# Fitting a nanobody to a helical patch on a PIN domain

A surface that mixes oily and charged side chains sets a binder two tasks at once: to cover the nonpolar groups closely, and to leave nearby charges with either a partner or access to water. The site here poses that problem. It is a largely helical patch on a PIN domain-containing protein from the Microgenomates group, and the binder is a 126-residue nanobody (VHH).

Target sequence: MKVFLLDSDILMDFFKKKSFAERLLAELYKKGKLATSILSVSELCSGWNKEQTKFFVPLLFDLVDIYFIDKKIAQLAGKFRFEFKKKGINLPVIDTLIASTAIQNKLTLVTRNIKDYPMKELKIYKIPEV

Starting nanobody: EVQLQASGGGLVQAGGSLRLSCAASGRTSGLKTFAWFRQAPGKEREFVTAILWSSGNTSYTDSVKGRFTISRDNAKNTVYLEMNSLKPEDTAVYYCATAKFAFFPSPDAGDLIDYWGQGTQVTVSS

In silico complex, binder last:
């Protein structure tokens, strides 16, 4: 069974009740399990006031399984940042940790920001263009 | 398989109140969203309200805010819809619905619902 690691941009659109995001998550739910990174939880909460947080956090935890950062994921992210830095590419820390979470756990990443994820080891779900 | 039994509909005068109930039976584990939809004659089925089973968080369509209240009884696997200050435009068949997916449906996301009840008629006379 596939597990889809949802990036914060996708989840933000879902919580804004964008029709395309609701339909996307429904389609992915039929194909497998929905998940996100603990880092994406932090990013989502940064966009919410206290009232919104109280409303959306329980929905989020009902919607997705949470993946945490462990020692292997941290090391893999460090390796990617080192290797890409040698190519003149400074990968953002958060994106690299999210990618490493997906790779280590054999998850498929769902994001609109494909260009931020150049790692060849990463499976990315192709989202239809809007 | 999940079966939903809705009850409590009827005829009421404008300004009156009704309480609908919906009992879930069968394989009810993993149900995450309970909702009420309604369909007026000649109109498409529309979202009314939903409750998330785990958290108890609720959402309402604008036309019923402040008049309708959804609630749950976890022990009975039952959801309720308290309808107050009823208006003739509330006349519809009310459908109980549930899903294994936790969400508050947009108007065109009813296909995310996994199980539908048979509906109960609510008629509000002027």
């Amino acid at each position: 069974m596939k597990v889809f690691l949802l990036d914060s941009d996708i989840l933000m659109d879902f919580f804004k009740k964008k029709s395309f995001a609701e339909r996307l998550l429904a389609e992915l739910y039929k194909k497998g399990k929905l998940a996100t990174s603990i880092l994406s939880v932090s990013e989502l909460c940064s966009g919410w006031n206290k009232e919104q947080t109280k409303f959306f956090v329980p929905l989020l935890f009902d919607l997705v399984d949470i993946y945490f950062i462990d020692k292997k994921i941290a090391q893999l992210a460090g390796k990617f940042r080192f290797e890409f830095k040698k190519k003149g590419i400074n990968l953002p820390v958060i994106d690299t940790l999210i990618a490493s979470t997906a790779i280590q756990n054999k998850l498929t990443l769902v994001t609109r920001n494909i260009k931020d994820y150049p790692m060849k080891e990463l499976k990315i779900y192709k989202i239809p263009e809007v | 398989e999940v079966q939903l039994q809705a009850s409590g509909g009827g005829l009421v005068q404008a300004g009156g109140s009704l309480r609908l109930s919906c009992a879930a039976s069968g394989r009810t584990s993993g149900l995450k969203t309970f909702a009420w939809f309604r369909q007026a004659p000649g109109k498409e089925r529309e979202f009314v309200t939903a409750i998330l089973w785990s958290s108890g968080n609720t959402s309402y369509t604008d036309s019923v805010k402040g008049r309708f209240t959804i609630s749950r009884d976890n022990a009975k696997n039952t959801v309720y819809l308290e309808m107050n200050s009823l208006k003739p435009e509330d006349t519809a068949v009310y459908y109980c619905a549930t899903a294994k997916f936790a969400f508050f449906p947009s108007p065109d996301a009813g296909d995310l619902i996994d199980y539908w009840g048979q509906g109960t008629q609510v008629t509000v006379s002027s």

Every structure and outcome below comes from a prediction model, and no binding was measured. Residues are numbered sequentially along each chain, not by an antibody scheme. Each variant is built on the current lead, the best design so far, and compared with it. The first lead is the starting nanobody, which the model cannot place on the target with confidence.

## 1. L52S

L52S, in the binder's CDR2, is computed to be unfavorable. It exchanges a branched hydrocarbon for a small hydroxyl side chain. Neither version has a trustworthy placement on the target, so contacts cannot explain the result. The starting design remains the lead.

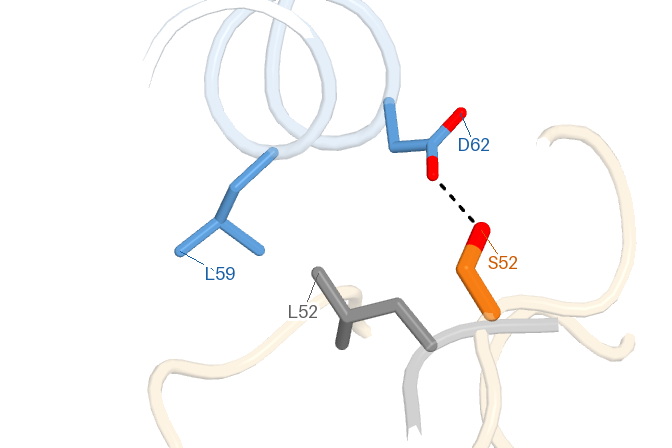
L52S beside target L59 and D62, with the old side chain in gray, the new one in orange and target residues in blue. Dashes in these pictures mark polar contacts in a single prediction; the discussion ignores those that don't recur across predictions.

## 2. S54H

Also in CDR2, S54H is computed to be unfavorable and is dropped. Histidine is bulkier than serine and has different hydrogen-bonding geometry, but the binding mode stays too uncertain to say whether either matters.

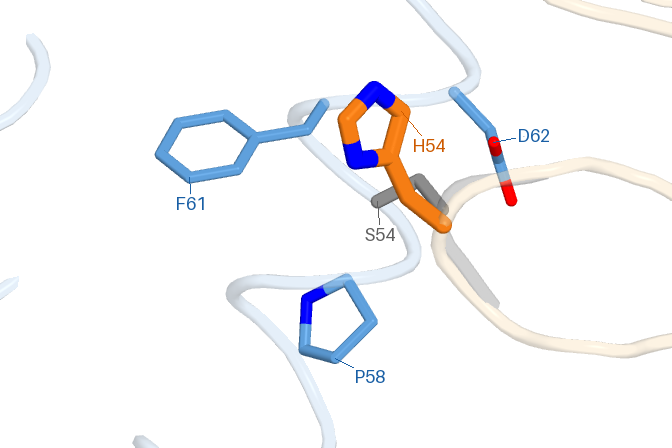
S54H near target P58, F61 and D62, with the old binder laid onto the new pose.

## 3. A102F/A109S

The CDR3 pair A102F/A109S is computed to be unfavorable. One substitution adds an aromatic ring and the other a hydroxyl. With the complex still poorly defined, their effects cannot be separated, and neither is kept.

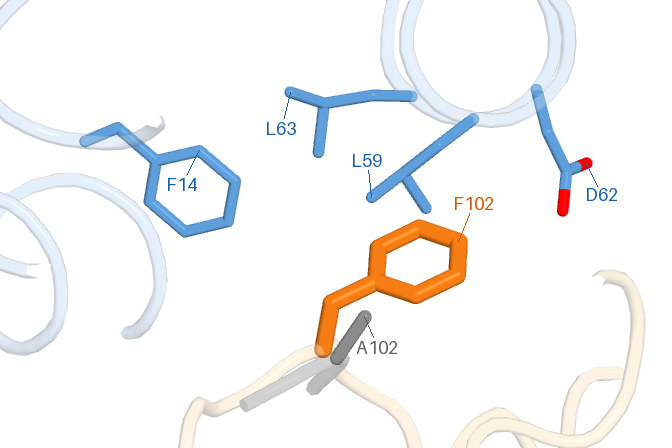
A102F near target F14, L59, D62 and L63, with the old binder laid onto the new pose.

## 4. A102P

A102P is computed to be strongly favorable. The nanobody now has a credible position, with the CDR3 proline resting against target Y29 and L63. Proline offers a compact nonpolar ring and restricts its own backbone, so it may both fit this surface and hold the loop in a useful shape. This variant becomes the current lead.

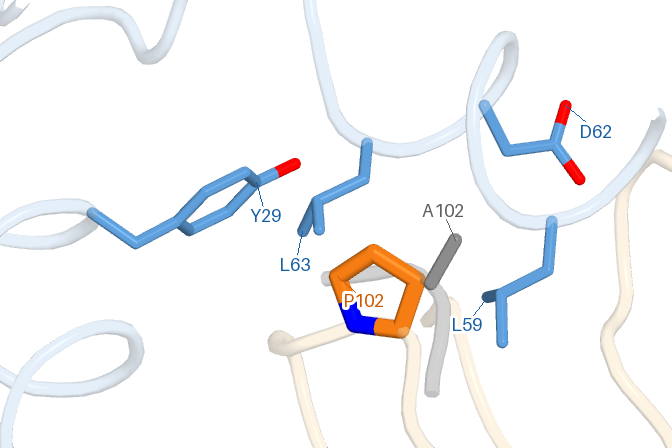
A102P with target Y29, L59, D62 and L63.

## 5. T58A/K100Y

Together, T58A in CDR2 and K100Y in CDR3 are computed to be strongly favorable. Binder residue 58 only grazes target F55, before and after. K100 had little contact with target Y29, whereas Y100 hydrogen-bonds to it through the binder's backbone. Binder N57 also settles against target F55 and binder P102 against target D62, while binder S55 loses its hydrogen bond to D62.

A backbone bond does not require tyrosine, so the gain may come from a better-seated loop. Neither substitution can take the credit alone, and both are carried forward.

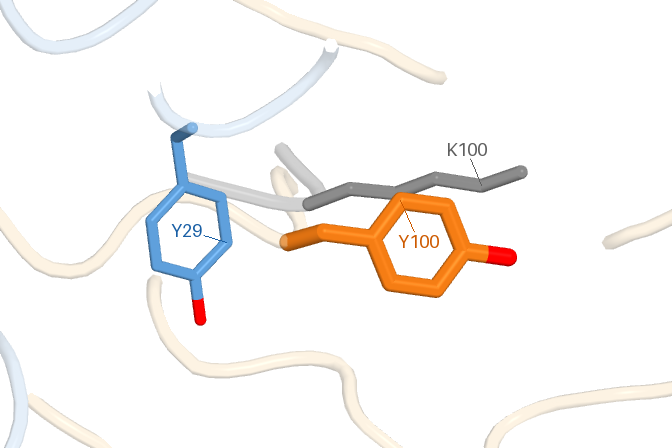
K100Y with target Y29.

## 6. P107D

P107D, further along CDR3, is computed to be favorable and joins the lead. Neither residue makes a lasting contact with the target. Nearby, however, the backbone of binder F104 gains a hydrogen bond to target K17, and binder S106 loses one to target E22. The effect is probably indirect, with the removal of proline letting the loop adjust.

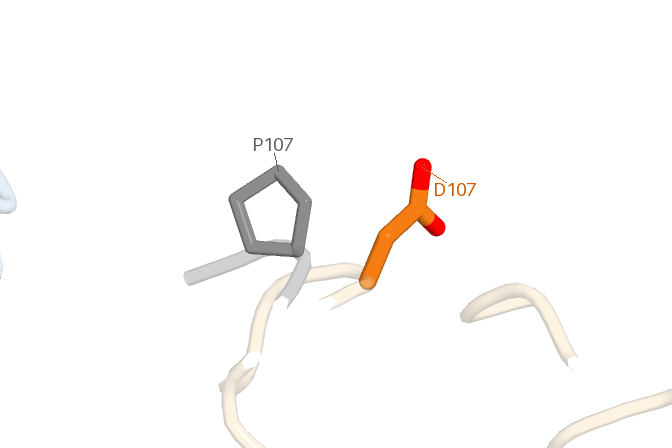
P107D, with no target residue close enough to be drawn.

## 7. F34A/N57T

F34A/N57T is computed to be about neutral. Position 34, in CDR1, has no persistent target contact in either form. In CDR2, N57 both leans on target F55 and hydrogen-bonds to its backbone, while threonine keeps only the packing. Binder S59 gains contact with F55, and binder K32 loses its hydrogen bond to target Y29. These shifts may offset one another, and the lead is unchanged.

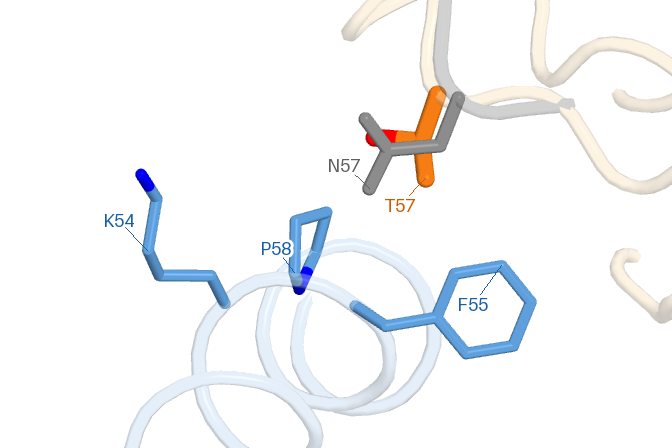
N57T with target K54, F55 and P58.

## 8. F101Y

F101Y is computed to be strongly unfavorable. In the lead, this CDR3 ring sits among target F14, L25, A26, Y29 and L63. Tyrosine retains those neighbors and adds a hydrogen bond to the backbone of target E22, although binder N57 loses its packing against target F55.

An extra hydrogen bond is not automatically a gain. The hydroxyl must shed water and find room in a nonpolar pocket, which plausibly costs more than the bond returns. Phenylalanine stays.

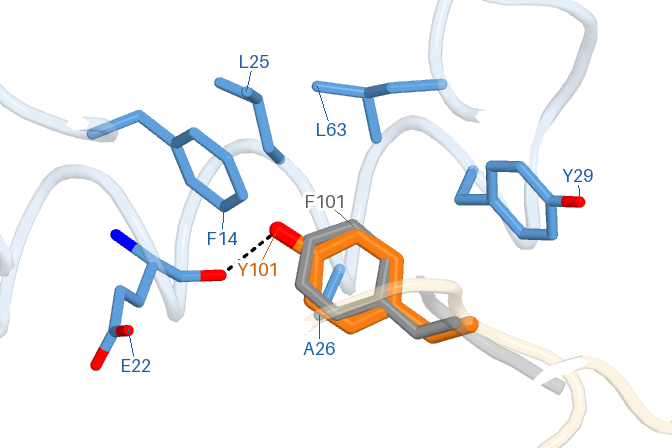
F101Y with target F14, E22, L25, A26, Y29 and L63.

## 9. N57T

On its own, N57T is computed to be roughly neutral. Threonine again lies against target F55 without the bond that asparagine makes to the target backbone. That bond therefore appears dispensable, at least while the packing remains. The lead keeps N57.

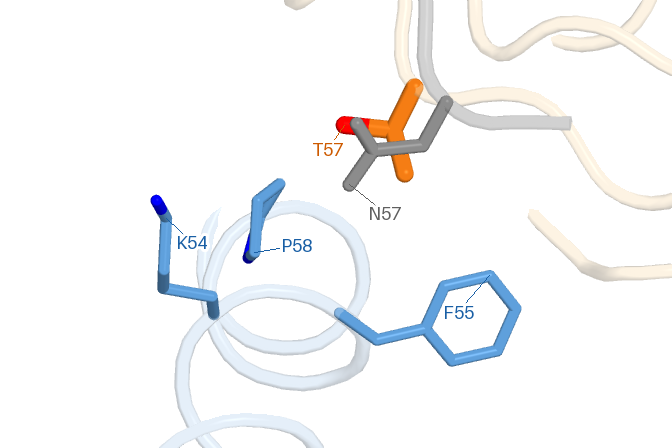
N57T as a single substitution, with target K54, F55 and P58.

## 10. L52Y/N57S

The CDR2 combination L52Y/N57S is computed to be strongly unfavorable. Tyrosine contacts target L59 as leucine did, but serine gives up the hydrogen bond to target F55 and scarcely reaches that residue. Binder S55 gains contact with target P58, while binder K32 loses its bond to target Y29 and binder P102 its contact with target D62. Extra bulk at 52, reduced packing at 57, or both could be responsible. Neither substitution is kept.

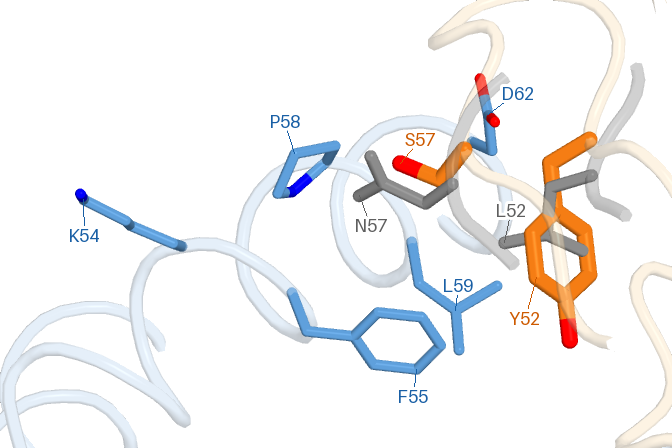
L52Y/N57S with target K54, F55, P58, L59 and D62.

## 11. P102G

P102G is computed to be strongly unfavorable, so proline stays. The proline fits against target Y29, D62 and L63, whereas glycine merely brushes target F14, L59 and L63. The loop finds new contacts, through binder F103 and S106 with target E22 and binder F104 with target K17. However, the hydrogen bonds from binder S54 to target D62 and from the F104 backbone to K17 disappear. Glycine removes both the ring and its rigidity, supporting the idea that proline organizes CDR3.

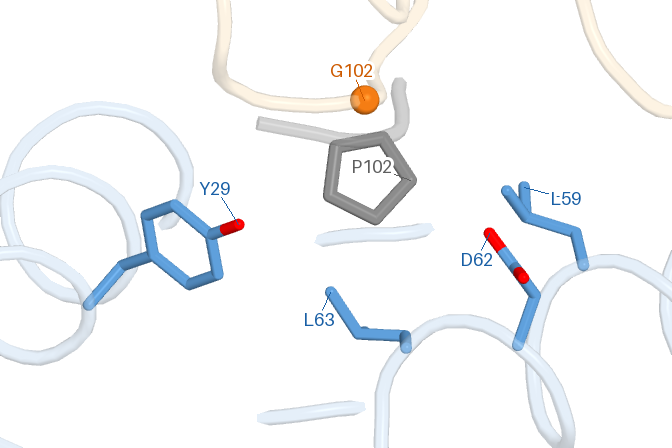
P102G with target Y29, L59, D62 and L63.

## 12. F103A

In CDR3, F103A is computed to be strongly unfavorable and is discarded. Alanine still contacts target F14, as phenylalanine does. A methyl group covers far less surface than a ring, though, so keeping the same partner probably conceals a much poorer fit.

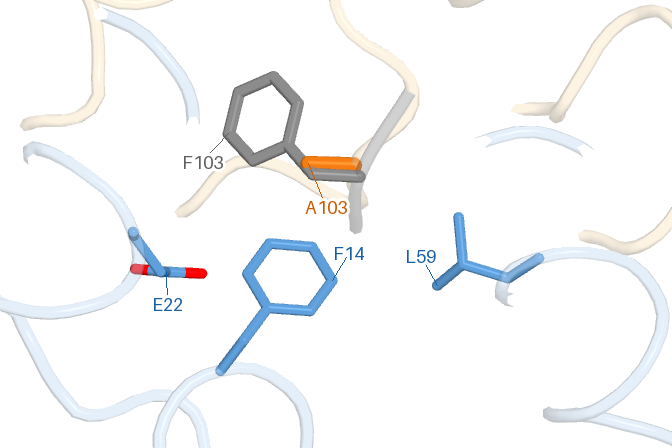
F103A with target F14, E22 and L59.

## 13. F103L

F103L is computed to be strongly unfavorable as well. Leucine preserves the contact with target F14, while binder N57 loses its packing against target F55. A sizable hydrophobic side chain is apparently not enough here, which suggests that the flat aromatic shape matters. The lead retains F103.

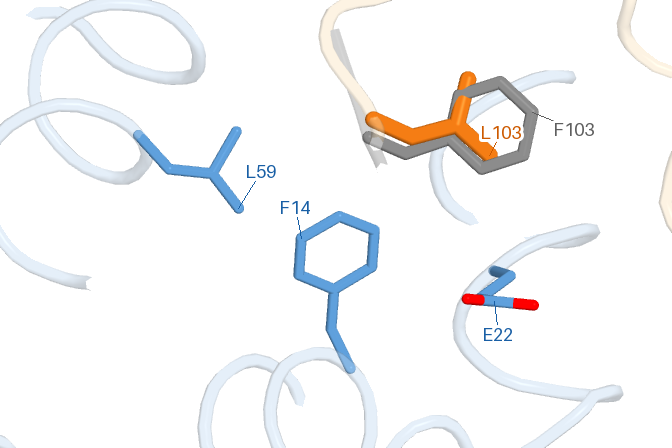
F103L with target F14, E22 and L59.

## 14. L52W

L52W is computed to be strongly unfavorable. Leucine contacts only target L59, whereas tryptophan also reaches target F14 and hydrogen-bonds to target D62. Binder N57 gains contact with L59 too.

The losses lie elsewhere: binder K32 no longer bonds to target Y29, and binder F101 and P102 part from target L63 and D62, respectively. The large indole seems to win its contacts by displacing CDR3, a reading that could also apply to the earlier tyrosine. Leucine stays.

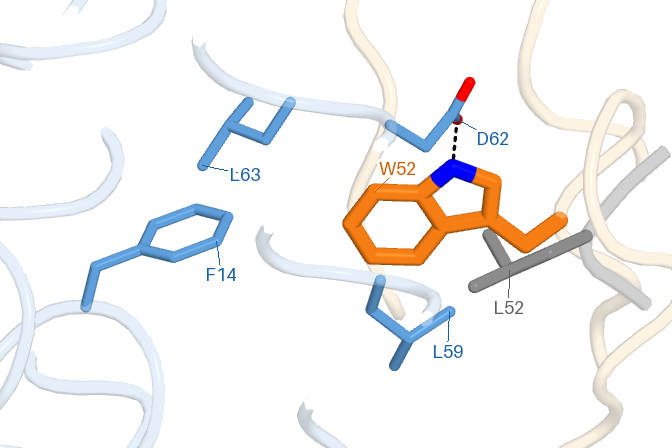
L52W with target F14, L59, D62 and L63.

## 15. F103G

F103G is computed to be strongly unfavorable and is not kept. Glycine loses target F14 and makes only a glancing contact with target L59. Further along CDR3, binder F104 leaves L59, binder D111 loses its salt bridge with target R23, and binder L112 leaves target E22. The ring at 103 may therefore support the loop as well as cover F14, although glycine's flexibility could add to the disruption.

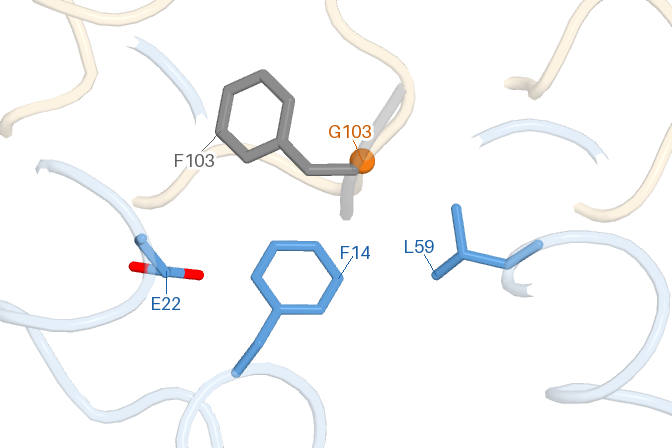
F103G with target F14, E22 and L59.

## 16. A58S

A58S is computed to be essentially neutral. Both small side chains sit at the fringe of the interface, hardly touching target F55, so the added hydroxyl probably has little to gain or disturb. A58 remains in the lead.

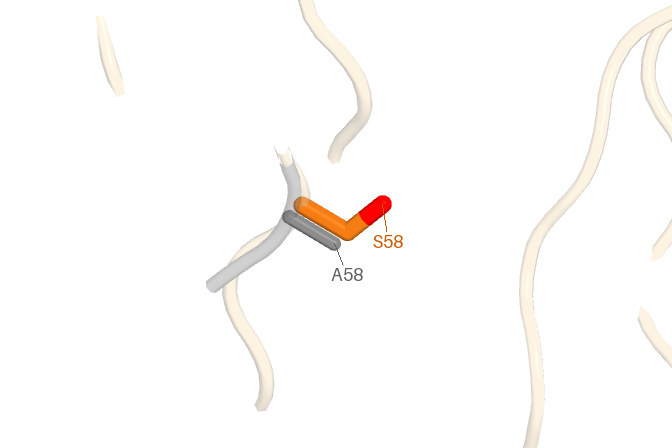
A58S, with no target residue close enough to be drawn.

## 17. S55T/F104L

S55T in CDR2 with F104L in CDR3 is computed to be strongly unfavorable. Threonine turns a faint contact with target P58 into a firmer one. Leucine keeps target F55 but loses phenylalanine's contact with target L59 and the bond from the binder's backbone to target K17. Binder K32 and P102 also lose target Y29 and D62, respectively. The missing ring is a plausible cause, but the pair does not isolate it. Both substitutions are dropped.

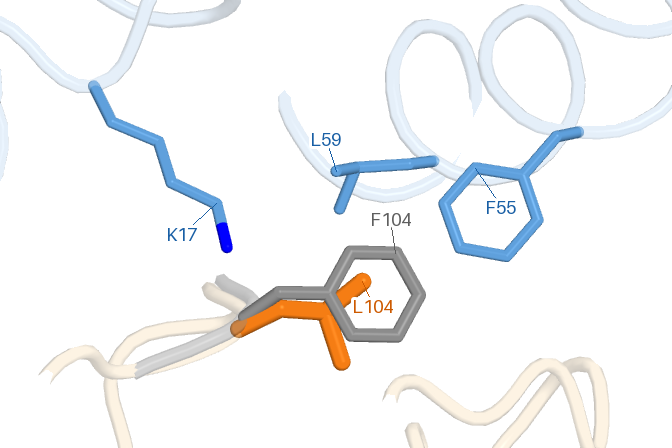
F104L with target K17, F55 and L59.

## 18. L112E

L112E, late in CDR3, is computed to be strongly unfavorable. Leucine lies against target E22, R23 and A26, while glutamate keeps only A26, and the salt bridge from binder D111 to R23 is lost. Charged side chains have hydrocarbon stems that leucine can cover. A carboxylate suits that role poorly and may be repelled by target E22 and binder D111. The lead keeps L112.

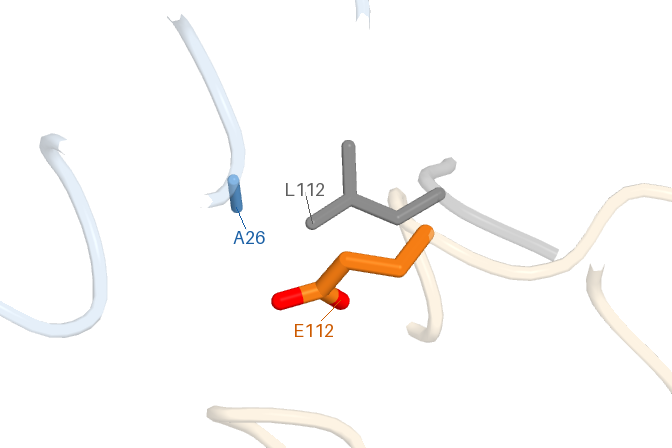
L112E near target A26, with the old binder laid onto the new pose.

## The best design and what the target wants

The best design is variant 6, which carries T58A/K100Y/A102P/P107D. It is computed to be far more favorable than the start, and its predicted interface is confident.

Final nanobody: EVQLQASGGGLVQAGGSLRLSCAASGRTSGLKTFAWFRQAPGKEREFVTAILWSSGNASYTDSVKGRFTISRDNAKNTVYLEMNSLKPEDTAVYYCATAYFPFFPSDDAGDLIDYWGQGTQVTVSS

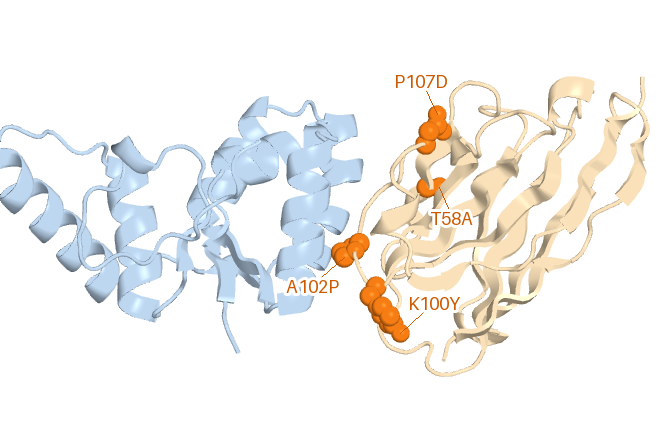
The whole final complex, with the target in pale blue, the binder in pale orange and the side chains that differ from the start as orange spheres.

The predictions favor an interface carried by a largely nonpolar stretch of CDR3. Binder position 101 needs a ring without a hydroxyl among target F14, L25, A26, Y29 and L63. Position 102 does best with compact, rigid proline against target Y29, D62 and L63. Position 103 calls for phenylalanine at target F14, since leucine, alanine and glycine all fall well short. Binder F104 spans target F55 and L59, though the evidence for its ring comes only from a paired substitution.

Around this core, the predictions favor leucine at binder 52 against target L59, and at binder 112 against target E22, R23 and A26. Aspartate is preferred to proline at binder 107, apparently for loop shape. The modelled polar contacts join binder K32 and the Y100 backbone to target Y29, binder S54 to target D62, the binder F104 backbone to target K17, and binder D111 and the D108 backbone to target R23. Binder 57 tolerates asparagine or threonine, and 58 alanine or serine.

The changes to avoid are glycine at binder 102 or 103, a hydroxyl on the ring at 101, serine or a bulky aromatic at 52, and a negative charge at 112. In these models, a new hydrogen bond does not make up for disturbing the nonpolar fit.